Designing a small helical binder for an ArnR1-like protein

The site posed a problem of mixed chemistry. Its helices offered leucines, valines and aromatic rings to be buried, but among them lay charged and polar side chains that are costly to pull out of water. The target was an ArnR1-like winged helix-turn-helix domain-containing protein from Aeropyrum, and the binder was a 67-residue miniprotein.

Target sequence: MARPVEAVKRLLERWLEGRRRGYVLTLVALRRLEERGEEATVERVREEGLRILERTEGRIDWGVTRDEYTVNMVSSVLRELAESGLVEMVDGGRSIVRYRIARDAEEEFLSSFGHLLQLVRMPK

Starting binder: MTEEELREIAREIGAEGREEYIRAKKEAAERNGRPYDEATIDALADSLEMLKTIAVLRELMRAARRQ

Folding the sequences together gives this model.
Amino acid sequence: MARPVEAVKRLLERWLEGRRRGYVLTLVALRRLEERGEEATVERVREEGLRILERTEGRIDWGVTRDEYTVNMVSSVLRELAESGLVEMVDGGRSIVRYRIARDAEEEFLSSFGHLLQLVRMPK
Amino acid sequence: MTEEELREIAREIGAEGREEYIRAKKEAAERNGRPYDEATIDALADSLEMLKTIAVLRELMRAARRQ
């Protein structure tokens, strides 16, 4: 177990520096759509994330730029978060797939993201 | 190794990641002569800690299943 732990640590150093960019912004965007009772499709989540980037410009460093925050990135992020159990896919049958914060992860999510959500709500 | 033991290891690694993020941001603010916004950086650090913990746990569980 010690060797796998060390290997995982080295892998995730790269994660923090590049490959997991957009995760925090996407989760915040998703939660804000939920709070307003809006549909959380990939495109709606991206639009909200871009709005958050603009609203918080100069105040919060999300680690991702407007140009980087593409539909492909948001889609990939949401799928990975769904695989991890933090996010759920909601009925993608004949309708466009929608997402939400997983019910069984919600309490832990709010504990970890609550202050960031408040900062996003604050006016400039 | 039990799932709970893997979760504890993942939480420890997430907490280490939180500390590294905060240290890096303090050093960058000092290097660039910029104000250090503790409230914003702490909020981001909390969020990143959770994400790293989940990512680590996922990889630890995958590694354990291969044995």

The binder's second helix supplied most of the starting contacts, with a few more from its first. Each candidate was made from the best design so far, called the parent sequence, and compared with it. All structures and binding effects here, however plausible, were computed and not measured.

1. The first candidate combined I54F and A55M on the second helix. I54 had rested on target S84 and L86, and A55 on target L12. The pair was predicted to bind better and became the parent sequence. F54 reached target G85, L86 and A105, while M55 met target W15 and S84. Larger nonpolar side chains probably filled this region more fully, though neither edit could be credited alone.

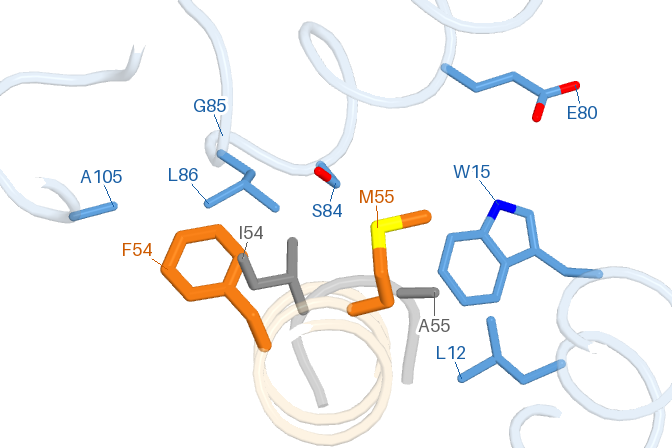
I54F and A55M near target W15, S84, L86 and A105, with old side chains gray, new ones orange and target residues blue. Each close-up shows one of several predicted models, with close polar atoms joined by dashes; the text goes by what most predictions agree on, which may be fewer bonds.

2. L48Y replaced a second-helix leucine that lay against target V24. Predicted binding was about the same, so the parent sequence stayed. The tyrosine kept that contact and added a hydrogen bond to the backbone of target W62, perhaps only trading one with water.

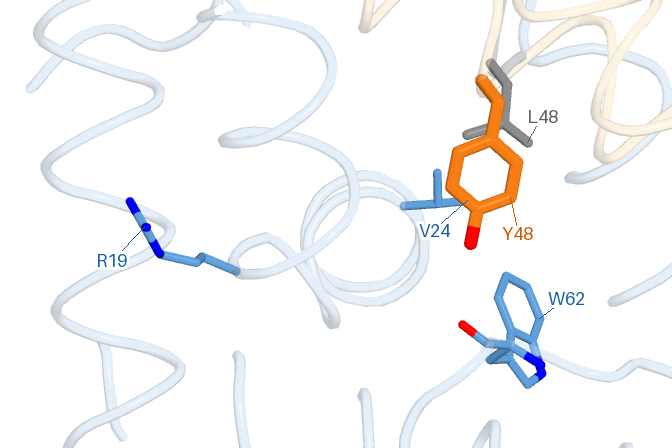
L48Y with target R19, V24 and W62.

3. D46Y, L48E, M50R and F54L came together. D46 had grazed target S112 and H115, L48 touched V24, M50 lay among L86, E108, F109 and S112, and F54 covered G85, L86 and A105. This candidate was predicted to bind far worse. R50 contacted only target S112, and L54 lost G85 and A105. Putting charges at two nonpolar packing positions was a likely cost.

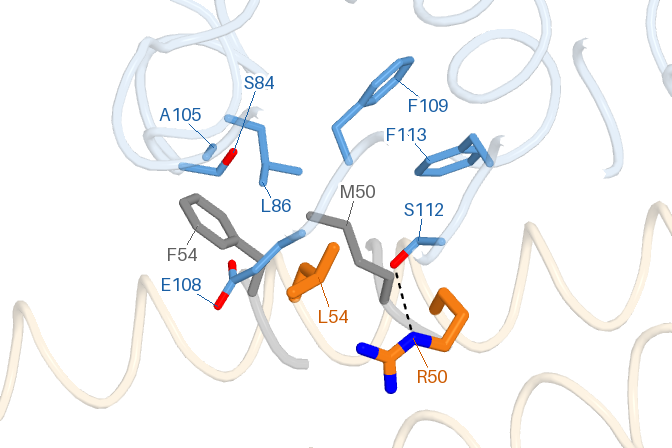
M50R and F54L with target L86, A105, F109 and S112.

4. Y21E changed a first-helix tyrosine that had no steady target contact. The prediction was for worse binding, even though E21 formed a salt bridge with target R20. An exposed ion pair may have been worth little, or the tyrosine may have supported the binder's own fold.

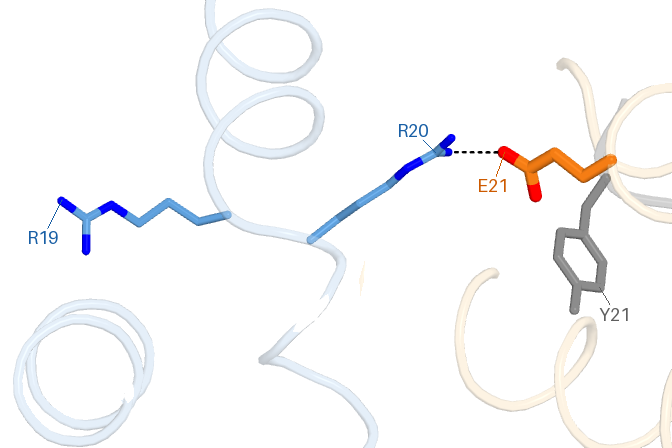
Y21E with target R19 and R20.

5. Next came L44M and R58I. L44 had sat against target I60 and L116, while R58 touched target S84 and paired with D104. Predicted binding was far worse, and no reliable bound arrangement emerged. Either the reshaped nonpolar side chain or the lost positive charge could have been responsible.

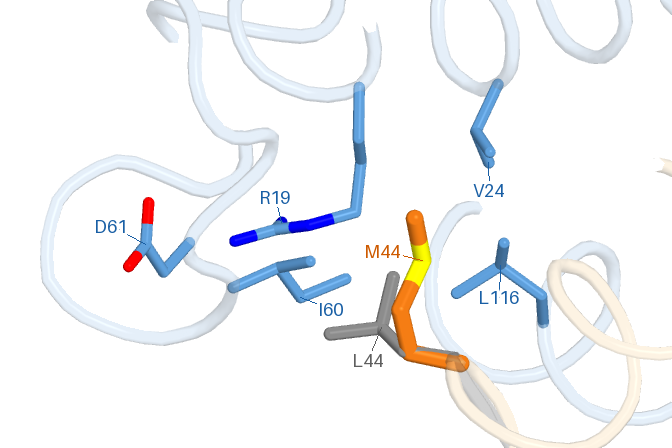
L44M laid onto the earlier design's pose, with target V24, I60 and L116.

6. L48I returned to the leucine beside target V24. The candidate was predicted to bind about as well as the parent sequence and was not kept. Isoleucine only brushed V24. Together with the tyrosine result, this suggested that the exact shape at position 48 mattered little.

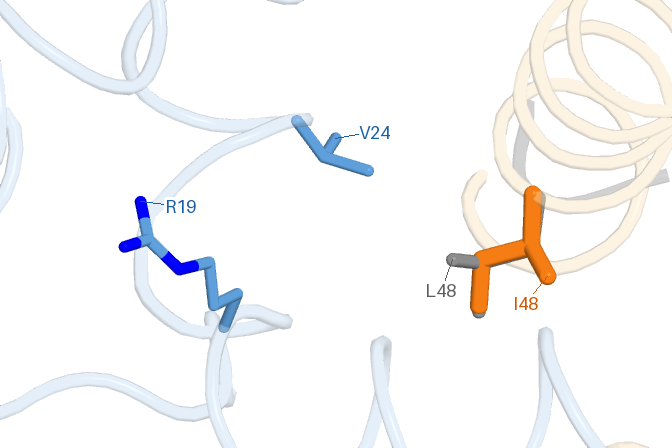
L48I with target R19 and V24.

7. A39E altered an alanine early in the second helix that had scarcely reached target L119. Better binding was predicted, and the edit entered the parent sequence. E39 lay against target H115 and hydrogen-bonded to it. The longer side chain apparently reached a polar partner at the rim, where its charge could remain partly in water.

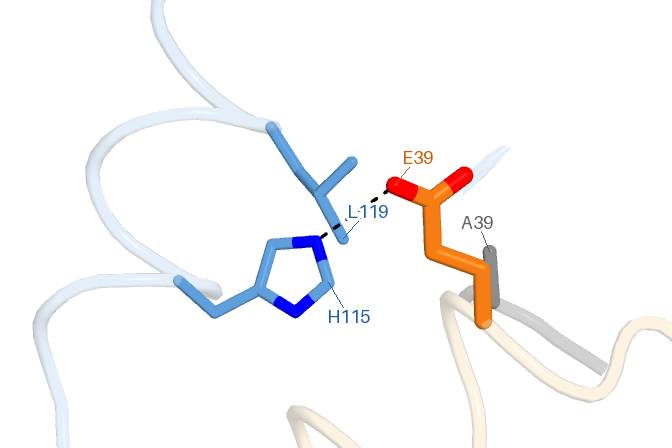
A39E with target H115 and L119.

8. A24R was made on the first helix, at an alanine with no lasting target contact. It was predicted to bind worse. The arginine found no partner either, and binder R58 lost a hydrogen bond to the backbone of target E83. The local contacts did not explain the result.

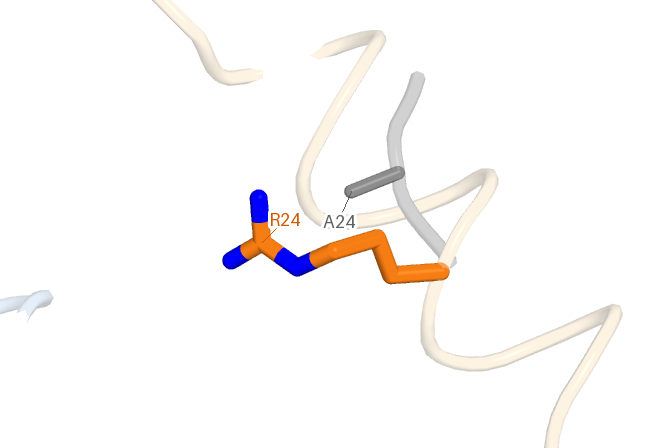
A24R, with no target residue close enough to be drawn.

9. A43I and V56I enlarged two second-helix residues. A43 had nestled against target H115 and L116, and V56 against target L12. Binding was predicted to be far worse. Both isoleucines kept those partners, but binder E39 lost target H115 and binder M50 lost L86. Extra bulk may have shifted the helix, a cost that new contacts near target L81 and E83 did not repay.

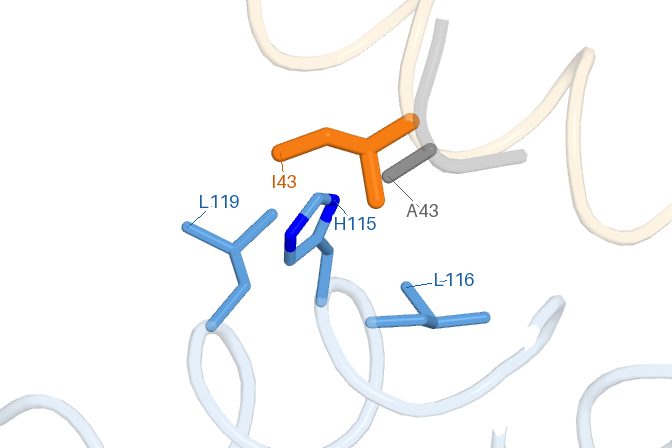
A43I with target H115, L116 and L119.

10. This candidate paired E39Q with F54L. E39 had hydrogen-bonded to target H115, and F54 had spanned target S84, G85, L86 and A105. The pair was predicted to bind worse. Q39 touched target L119 instead of H115, and L54 retained only S84 and L86. Both edits gave up contacts, so either could have explained the decline.

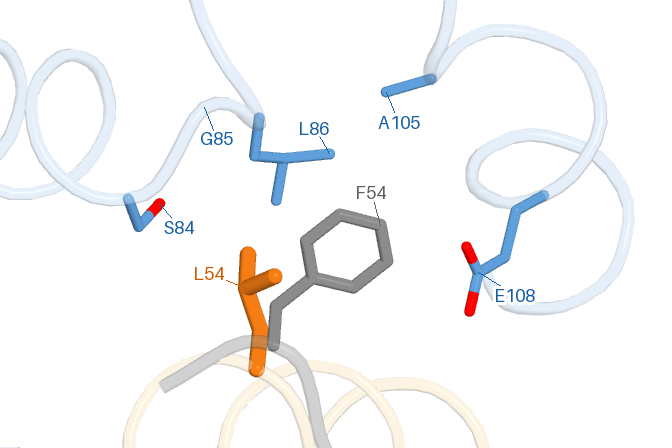
F54L with target S84, G85, L86 and A105.

11. E20D, E39F, L44I and E59R were tried at once. E20 had no steady partner, E39 bonded to target H115, L44 touched I60 and L116, and E59 touched V8. Worse binding was predicted. D20 remained unengaged, F39 lay on target H115 and L119 without the hydrogen bond, I44 lost L116, and R59 moved to L12 and W15. The losses at 39 and 44 were plausible causes.

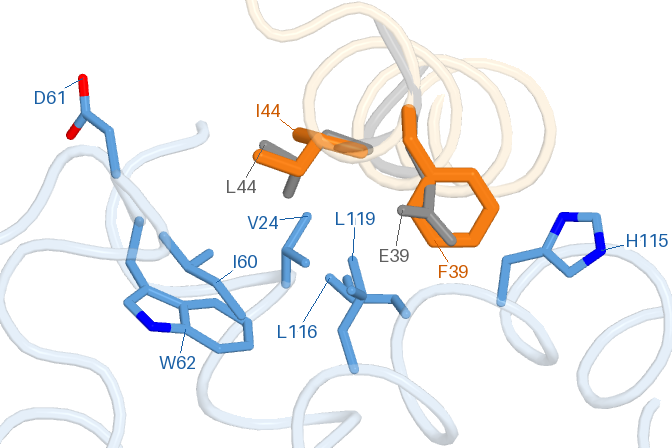
L44I and E39F with target I60, H115, L116 and L119.

12. T40R came with Q67L. T40 had leaned on target I60, while the terminal Q67 had only skimmed target M1 and P4. The candidate was predicted to bind far worse and had no dependable pose. A long cation may have fitted poorly near target I60 and R59, although T40R was not tested alone.

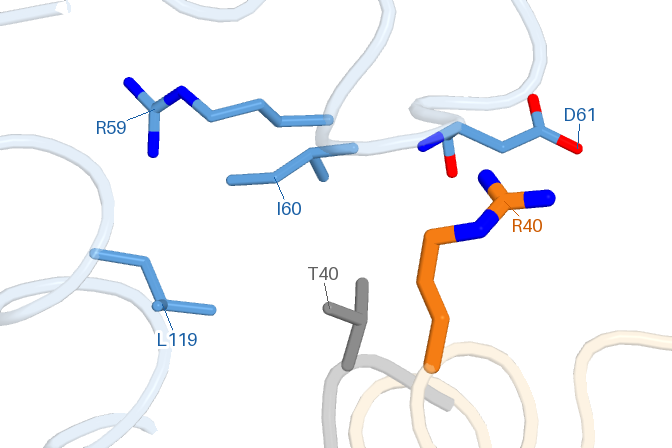
T40R with target R59, I60, D61 and L119.

13. R58H replaced an arginine that, in this parent sequence, touched target E83 and S84 and hydrogen-bonded to the E83 backbone. Predicted binding was far worse. Histidine kept all those contacts, though binder F54 lost target G85 and binder M55 lost W15. Being shorter and mostly neutral, it probably suited this acidic neighborhood less well.

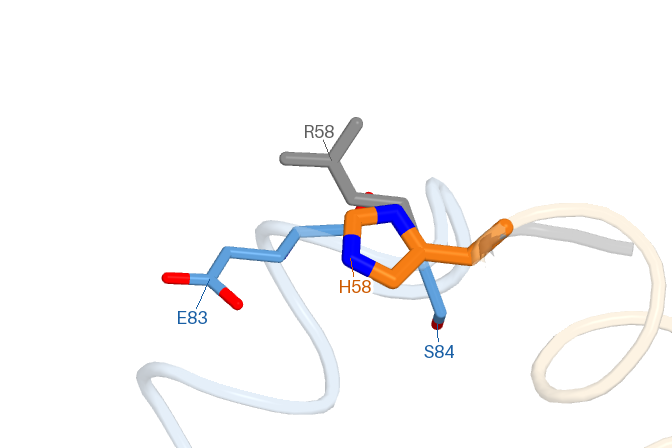
R58H with target E83 and S84.

14. A43Q, L48H, F54R and R58E spanned the second helix. A43 had contacted target H115 and L116, L48 had met V24, F54 had covered S84 through L86 and A105, and R58 had engaged E83 and S84. The prediction was for far worse binding, with no trustworthy placement on the target. Three nonpolar residues had become polar and a charge had been reversed near target E83, leaving several possible causes.

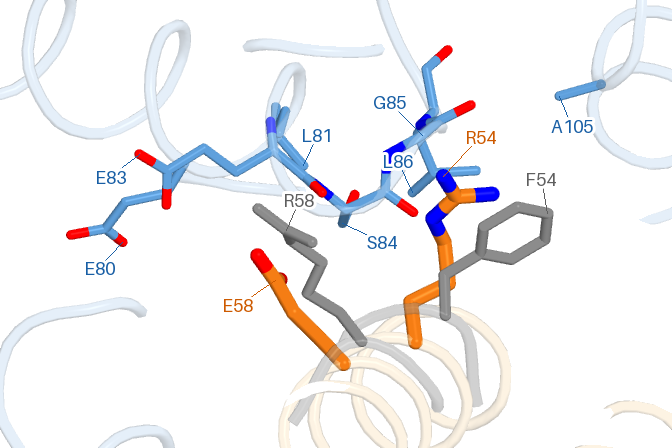
F54R and R58E laid onto the earlier design's pose, with target E83, S84, L86 and A105.

15. K25L changed the first-helix lysine that formed a salt bridge with target D61. It was predicted to bind far worse. The leucine rested on target R19 instead, and binder R58 lost its backbone hydrogen bond to target E83. This single edit suggested that the D61 pairing was an important anchor.

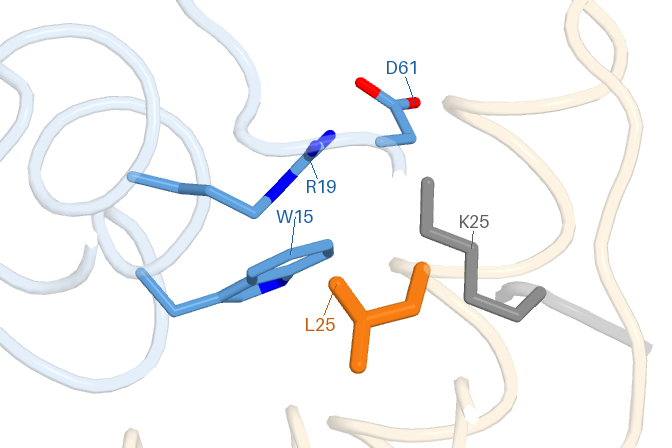
K25L with target W15, R19 and D61.

16. L44E, L51Q, E59D and L60Y were combined. L44 had touched target I60 and L116, L51 had touched Y23, E59 had met V8, and L60 had met V5. Far worse binding was predicted, and the complex could not be modelled with confidence. Polar groups at 44 and 51 likely disrupted nonpolar packing, though their effects were not isolated.

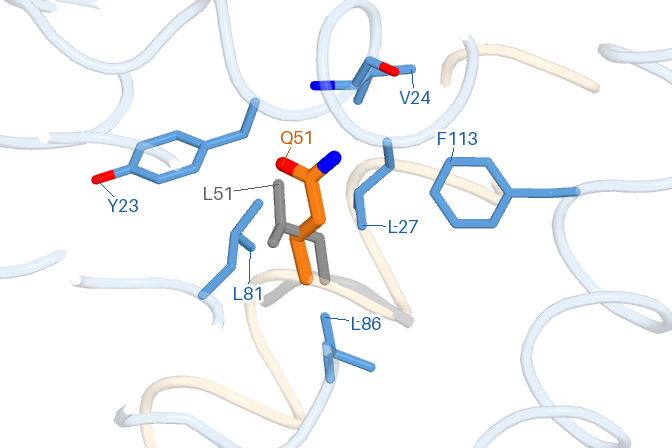
L51Q laid onto the earlier design's pose, with target Y23, V24, L27 and F113.

17. G17L, S47A, M50L and R58K involved both helices. G17 had no steady contact, and S47 touched target F113 and hydrogen-bonded to the S112 backbone. M50 lay among target L86, E108, F109, S112 and F113, and R58 engaged E83 and S84. The candidate was predicted to bind better, and all four edits were kept. L17 reached target E13, A47 kept F113 without the hydrogen bond, L50 retained all of methionine's partners, and K58 formed a salt bridge with E83. Replacing glycine and serine may also have steadied the helices, but the credit could not be divided.

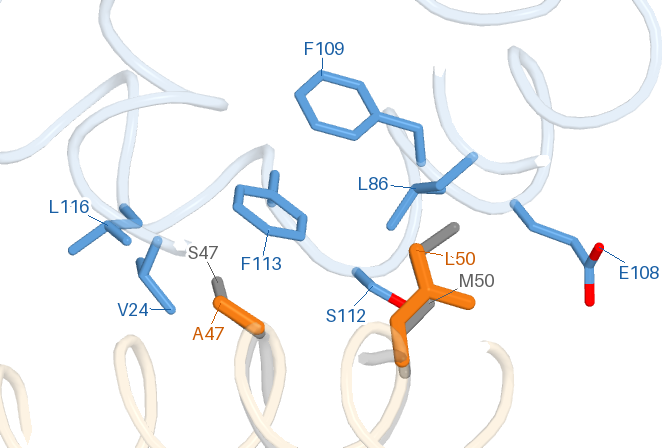
M50L and S47A with target L86, F109, S112 and F113.

Candidate 17 was the best overall and was predicted to bind far better than the start, with a confidently modelled interface. It carried G17L, A39E, S47A, M50L, I54F, A55M and R58K.

Final binder: MTEEELREIAREIGAELREEYIRAKKEAAERNGRPYDEETIDALADALELLKTFMVLKELMRAARRQ

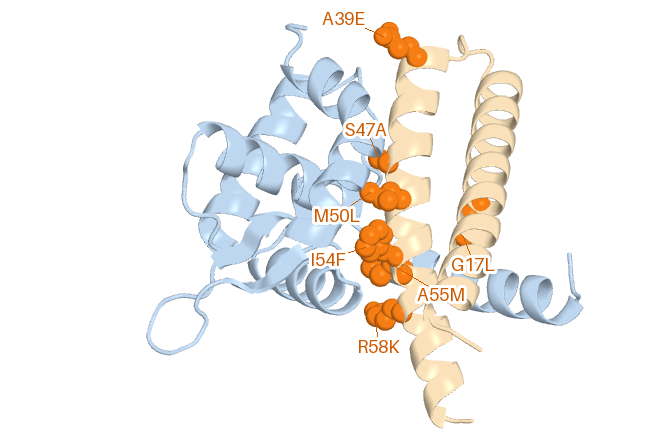
The final complex, with the target pale blue, the binder pale orange and side chains that differ from the start as orange spheres.

For this target, the predictions favored a nonpolar face along the binder's second helix. It had leucine at 44 against target I60 and L116, leucine at 50 by F109 and F113, leucine at 51 and methionine at 55 by Y23, and phenylalanine at 54 over L86 and A105. Small residues seemed to suit 43 and 47, while 48 accepted leucine, isoleucine or tyrosine. These packing preferences, apart from 48, rested on combined edits.

Single edits gave clearer support to the charged positions around that face. The predictions favored lysine at binder 25 for target D61, glutamate at 39 for H115, and a long positive side chain at 58 near E83. They argued against removing those charges, making the packing face polar, or adding bulk at 40, 43 and 56. New charges at 21 and 24 were also disfavored, even when one gained a salt bridge.